# Exploring a minibinder for a HEAT repeat protein

The target is a HEAT repeat domain-containing protein from Nesterenkonia natronophila.

Target sequence: MGDTSGASALEQLVSDKVCSVRTAAAEALGKMGSSGENALLKLVCSAETDIRDRAVAALESSGATAGFARQLAAEDKRGRRAQEAIASIVCAGSRRHLTDVLPDLGETERQILGTLLTVTAAQEKVESEPRARGRA

Starting binder sequence: DEAEELIKELTKAMKAAKKQMKTVPPEKRKKYKRAAKIAARAIIKRYRKKLKKGPGSTDFIEGIEYLMELFA

Structure prediction before any mutation:
């Protein structure tokens, strides 16, 4: 049976007012394979920081982030999709999530990841974190 | 102000990415060029959402088109 409507329902619950509901929904999406990954990638673009952070954490915990990183050099649509996914994830969260996959990446994947990180670093120079730069 | 600084930093980052591409075999450069553009568009999309549509949006879009032209 198609389970697309299940992912849509869970996607809405990630913005629920109750914290435990948000957590359970994000975790459930992480376990749903590609339909859950698609929903989480949409949530990574959310304007709300809590929703973005939960989506990034769920993608990381499910292994989806690592999977995208391993596909960065693919010649077909999966490579483009992987690059888009990684770019969105990096823009929404910390680069730390990628540390665990670095040893497993080939040279081409590492170079593509380097390009993605180089360009997305521009965001950090504009989006000063008050915590880290409050004294500057 | 913030839009101007973002375009400035993105231009610097895209030029750095273009330099990195020179160490890559020519037949593989298409993927890296696409990766740079994808990353830039992801930042632009997020920044646009954060600022909401408002004054200076035309200048911001023109700056974006200039950035994409750097890889043309």
């Amino acid at each position: 049976m198609g389970d697309t409507s299940g992912a849509s329902a869970l996607e809405q619950l990630v913005s629920d007012k109750v914290c435990s509901v948000r957590t359970a929904a994000a975790e459930a999406l992480g376990k749903m394979g590609s339909s859950g990954e698609n929903a989480l990638l949409k949530l990574v673009c959310s304007a709300e920081t809590d929703i973005r952070d939960r989506a990034v954490a769920a993608l990381e915990s499910s292994g989806a982030t690592a999977g995208f990183a391993r596909q960065l050099a693919a010649e077909d649509k999966r490579g483009r999709r992987a690059q888009e996914a990684i770019a969105s994830i990096v823009c929404a969260g910390s680069r730390r999530h990628l540390t665990d996959v670095l040893p497993d990446l080939g040279e081409t994947e590492r170079q593509i990841l380097g390009t993605l990180l180089t360009v997305t670093a521009a965001q950090e120079k504009v989006e000063s974190e008050p915590r880290a730069r409050g004294r500057a | 102000d913030e839009a101007e600084e973002l375009i400035k930093e993105l231009t610097k980052a895209m030029k750095a990415a273009k330099k990195q591409m020179k160490t890559v075999p020519p037949e593989k450069r298409k993927k890296y060029k696409r990766a740079a553009k994808i990353a830039a568009r992801a930042i632009i999309k997020r920044y646009r959402k954060k600022l909401k549509k408002g004054p200076g949006s035309t200048d911001f879009i023109e700056g974006i088109e200039y950035l994409m032209e750097l890889f043309a």

Nothing here is measured: all structures and effects on binding are computed predictions.

## Round 1

What do L6V, E9M and L10W do in the starting binder's first helix?

Result: Predicted affinity decreases sharply. The original residues rest against target A122, K125 and V126, whereas the variant has no reliable placement. Tryptophan may crowd target A122, but the three effects cannot be separated.

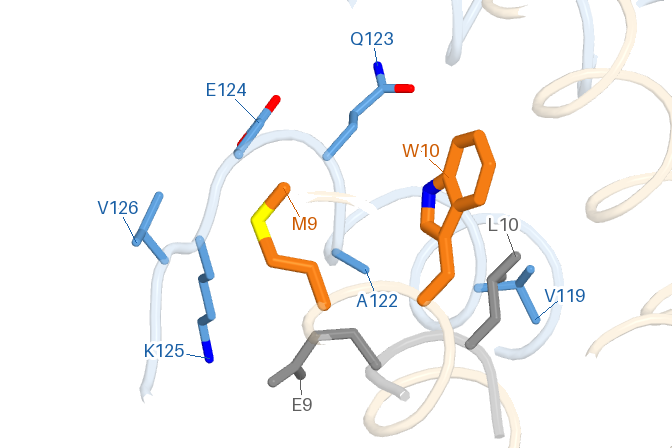
E9M and L10W near target A122, K125 and V126, with old side chains gray, new ones orange and target residues blue. Each close-up shows one of several predicted models, with close polar atoms joined by dashes; the discussion ignores those that don't recur across predictions.

## Round 2

How does L10F alone compare with the template, the best design so far?

Result: It underperforms in silico. Binder L10 meets target A122, and with phenylalanine the binding position becomes uncertain. This spot probably suits leucine better than an aromatic ring.

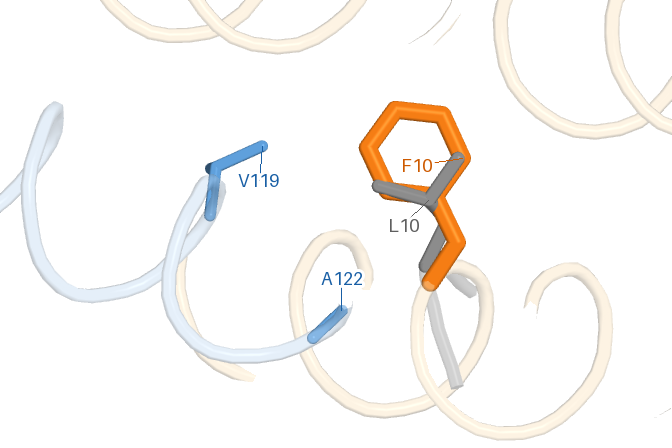
L10F beside target V119 and A122.

## Round 3

What if A13Q joins A39L and R46A in the second helix?

Result: The set is predicted to be very harmful. Binder A13 and A39 both touch target V119, while binder R46 hydrogen-bonds to the backbone of target C91 and forms a salt bridge with target E127. No convincing complex remains, perhaps through crowding, lost polar bonds or both.

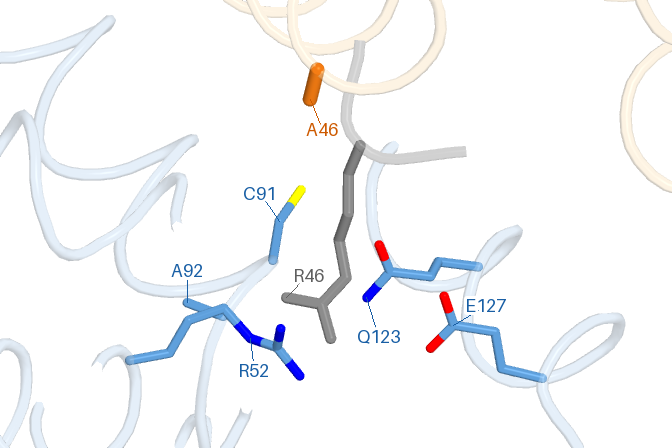
R46A overlaid on the template's pose, near target R52, C91 and E127.

## Round 4

How do E5I, A13V and I43Q fare?

Result: They underperform badly in silico. In the template, these positions contact target V126, V119 and the T120/Q123 pair, respectively. The variant cannot be placed with confidence, and no single substitution can be blamed.

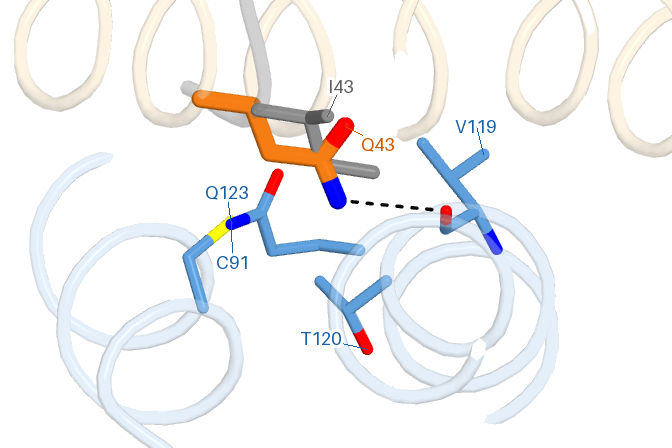
I43Q near target T120 and Q123.

## Round 5

What happens with A16V, A40V and A42R?

Result: Predicted affinity decreases steeply. Binder A16 and A40 only graze target T118 and V119, while binder A42 sits against target A87. The variant lacks a dependable pose, possibly because larger side chains hold the helices apart.

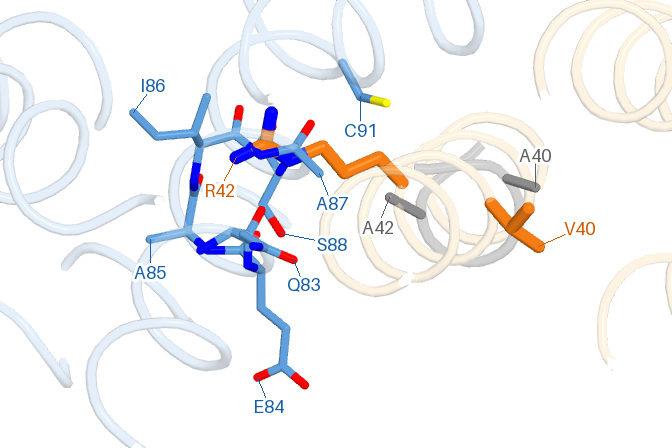
A42R and A40V overlaid on the template's pose, near target E84, A87 and S88.

## Round 6

What comes of E9D, L10G and R34L?

Result: The combination is predicted to be highly harmful. Leucine removes a like-charge pairing between binder R34 and target R80, but glycine deletes the side chain touching target A122 and may loosen the helix. The new contacts are too uncertain to read.

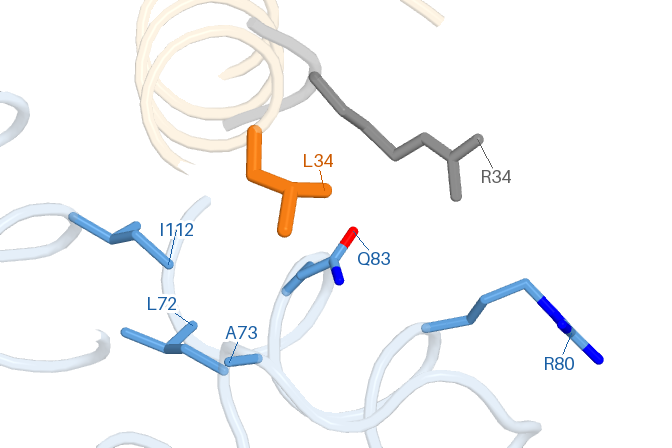
R34L near target A73, R80 and Q83.

## Round 7

Does K50H change anything?

Result: Predicted affinity holds about steady, and the template stays. Binder K50 forms a salt bridge with target E127, whereas histidine only brushes target A47 and R52. That bridge therefore seems dispensable.

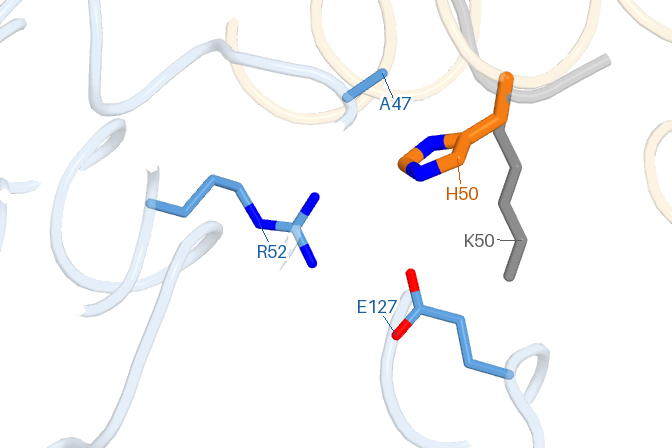
K50H with target A47, R52 and E127.

## Round 8

How does the first helix take E5L, A13L and A17M?

Result: The variant underperforms by a wide margin in silico. Binder E5 touches target V126, binder A13 meets target V119, and binder A17 skims target T115 and V119. No clear pose emerges afterward, so the alanine sites may lack room for more bulk.

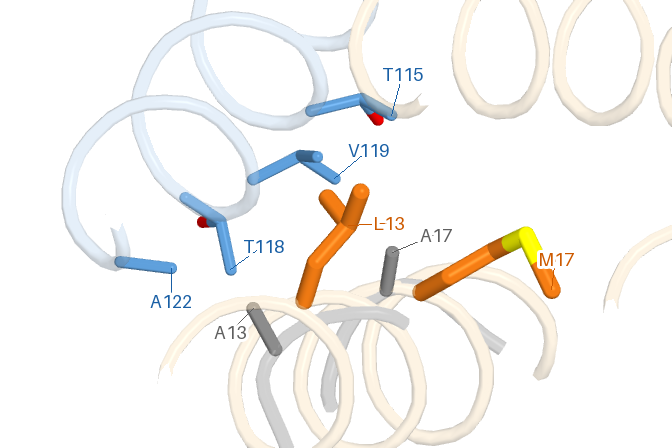
A13L and A17M overlaid on the template's pose, near target T115, T118 and V119.

## Round 9

What do D1S, E2R and E5R do at the binder's N-terminus?

Result: Predicted affinity increases, and all three enter the template. Binder R5 keeps the contact with target V126 and adds a salt bridge to target E129. Binder R2 lies against target V126 and R131, despite the latter's like charge, while position 1 still makes no lasting contact. The new bridge plausibly helps, though it is not tested alone.

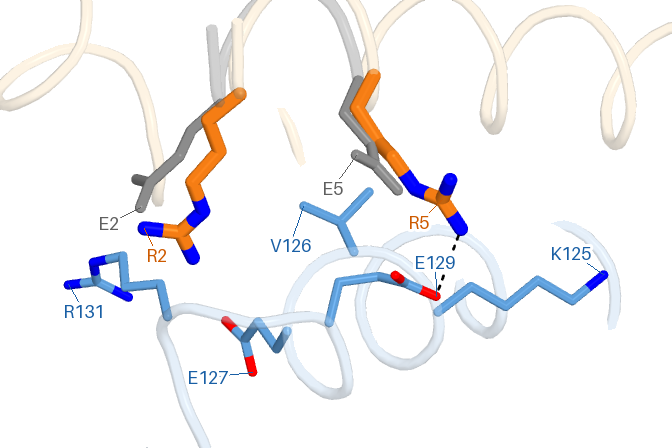
E5R and E2R near target V126, E129 and R131.

## Round 10

How does K50F fare on this template?

Result: It is predicted to be harmful. Binder K50 now has no stable partner, and phenylalanine reaches target A47. However, the backbone of binder A35 loses its hydrogen bond to target Q83, suggesting a shift that costs more than the new contact gains.

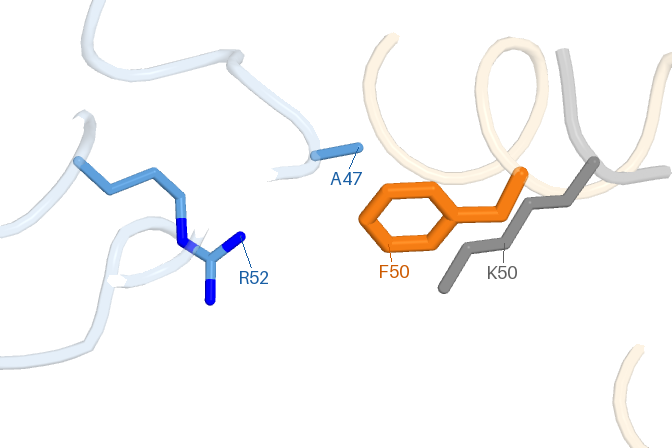
K50F near target A47 and R52, with the old binder overlaid on the new pose.

## Round 11

What about I38T, A40T and K50A?

Result: A large decrease in predicted affinity follows. Binder position 38 still meets target Q83 and E84, position 40 still grazes target V119, and position 50 remains free. Binder A35 even gains contact with target T115, so the contacts do not explain the loss. Threonine's polarity and weak preference for helices might contribute.

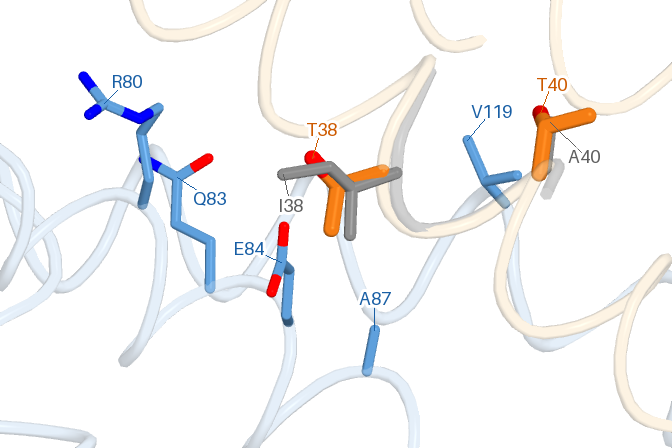
I38T and A40T with target Q83, E84 and V119.

## Round 12

What is the effect of Y32M?

Result: It is predicted to be harmless, but is not kept. Methionine still touches target Q111, while giving up tyrosine's hydrogen bond to it and the contact with target I112. A new salt bridge between binder K28 and target E107 may compensate.

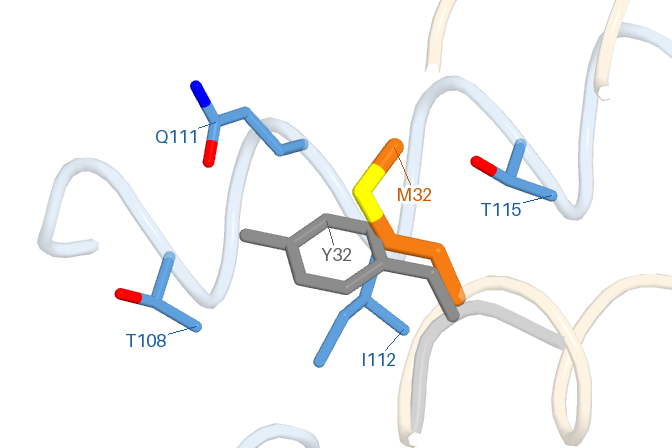
Y32M beside target Q111 and I112.

## Round 13

What if I43V accompanies T58R and D59Y in the third helix?

Result: The variant outperforms the template in silico and replaces it. Valine meets target T120 and Q123 just as isoleucine does, and binder positions 58 and 59 make no lasting target contact before or after. The contacts leave the source of the gain unexplained.

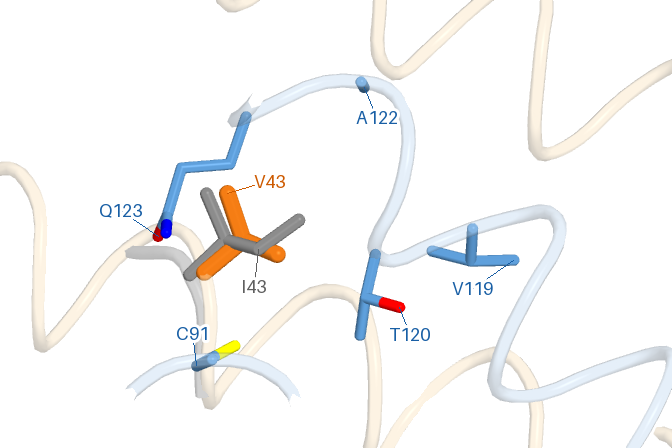
I43V near target T120 and Q123.

## Round 14

How do E9G, Y32R and K50L perform together?

Result: Predicted affinity decreases greatly. Binder E9 lies against target A122, K125 and V126, and binder Y32 hydrogen-bonds to target Q111, but the variant has no trustworthy pose. Glycine may weaken the first helix, or arginine may fit poorly beside target I112.

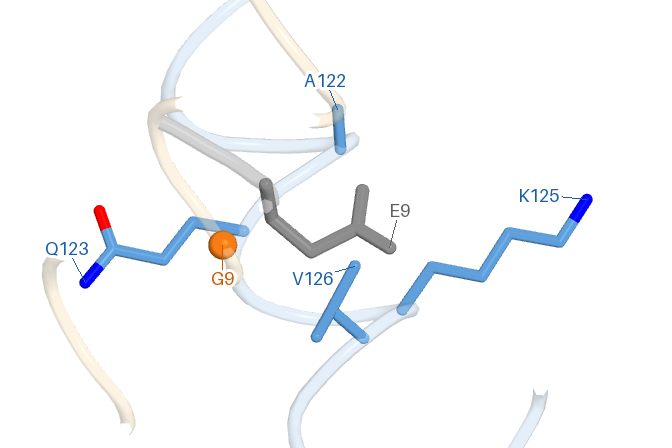
E9G near target A122, K125 and V126.

## Round 15

What does P55E do in a binder loop?

Result: It is predicted to be severely harmful. Binder P55 has no steady target partner, yet replacing it leaves the complex uncertain. Proline's rigidity may help shape the turn between the second and third helices.

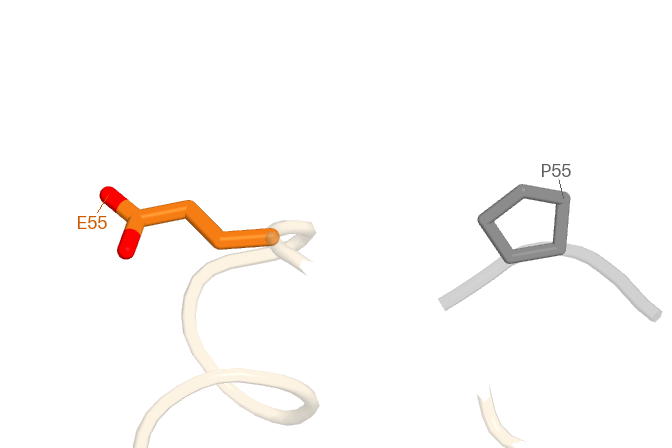
P55E overlaid on the template's pose, with no target residue close enough to draw.

## Round 16

What does E9A do on its own?

Result: Predicted affinity increases, and E9A joins the template. Alanine keeps contact with target A122 and K125 but not V126. Binder R5 and R46 also stop packing against target V126 and C91, respectively, so added contact is not the explanation. Alanine may offer a compact fit while stabilizing the helix.

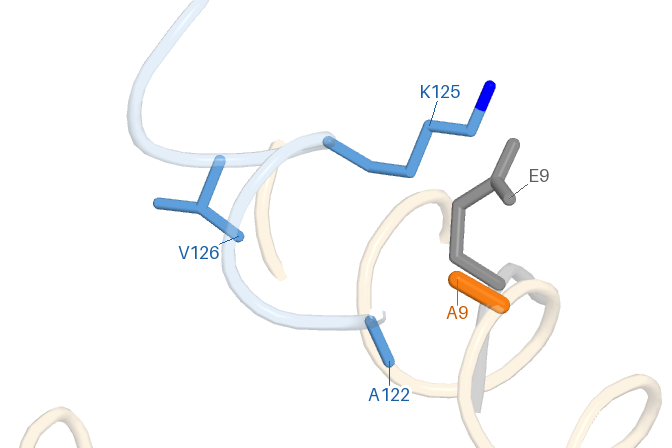
E9A beside target A122, K125 and V126.

## Round 17

How does P55E behave with binder A9 in place?

Result: Again it underperforms heavily in silico. The proline makes no lasting target contact, and the glutamate variant has no reliable placement, which supports a structural role for this loop residue.

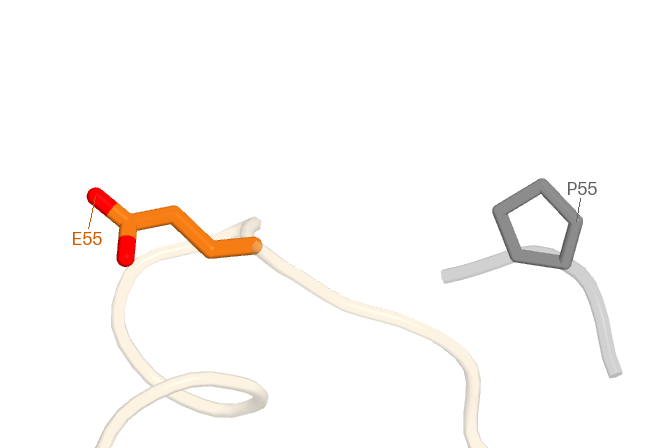
P55E superimposed on the template's pose, with no target residue in drawing range.

## Round 18

What follows from K53S in the second helix?

Result: Predicted affinity is essentially unchanged, and the template keeps lysine. Neither side chain engages the target steadily, which probably explains the tolerance.

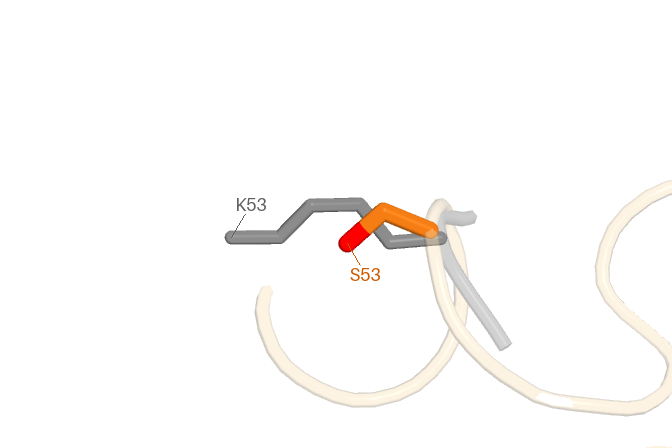
K53S, with no target residue near enough to show.

## Which design comes out best?

The template from round 16 far outperforms the starting binder in silico, with a confidently predicted interface. It carries D1S, E2R, E5R, E9A, I43V, T58R and D59Y.

Final binder sequence: SRAERLIKALTKAMKAAKKQMKTVPPEKRKKYKRAAKIAARAVIKRYRKKLKKGPGSRYFIEGIEYLMELFA

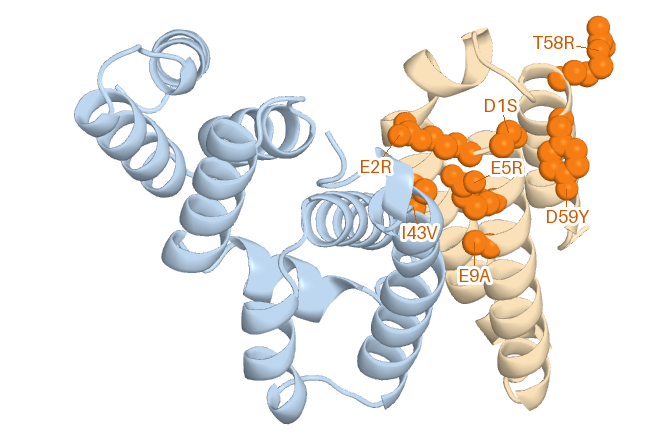
The final complex, with the target pale blue, the binder pale orange and side chains that differ from the start as orange spheres.

## What does this target want from a binder?

The predictions favor two helices fitting closely around target L116, V119, A122 and V126, and reaching across to target A87. On the binder, that means alanine at 9, 13, 35, 39 and 42, with medium-sized nonpolar side chains at 6, 10, 14, 38 and 43. Of these, only positions 9 and 10 are tested singly.

Polar partners surround this core in the model. Binder R5, K31 and R46 pair with target E129, E75 and E127, respectively, so long, positively charged side chains suit those sites. Binder Y32, R34 and Y47 hydrogen-bond to target Q111, Q83 and E127, although methionine is tolerated at 32.

The predictions disfavor phenylalanine at binder positions 10 and 50, and glutamate in place of the loop's P55. Less certainly, because the evidence comes from combined substitutions, they also disfavor enlarging the interface alanines or putting glycine or threonine into the binding helices.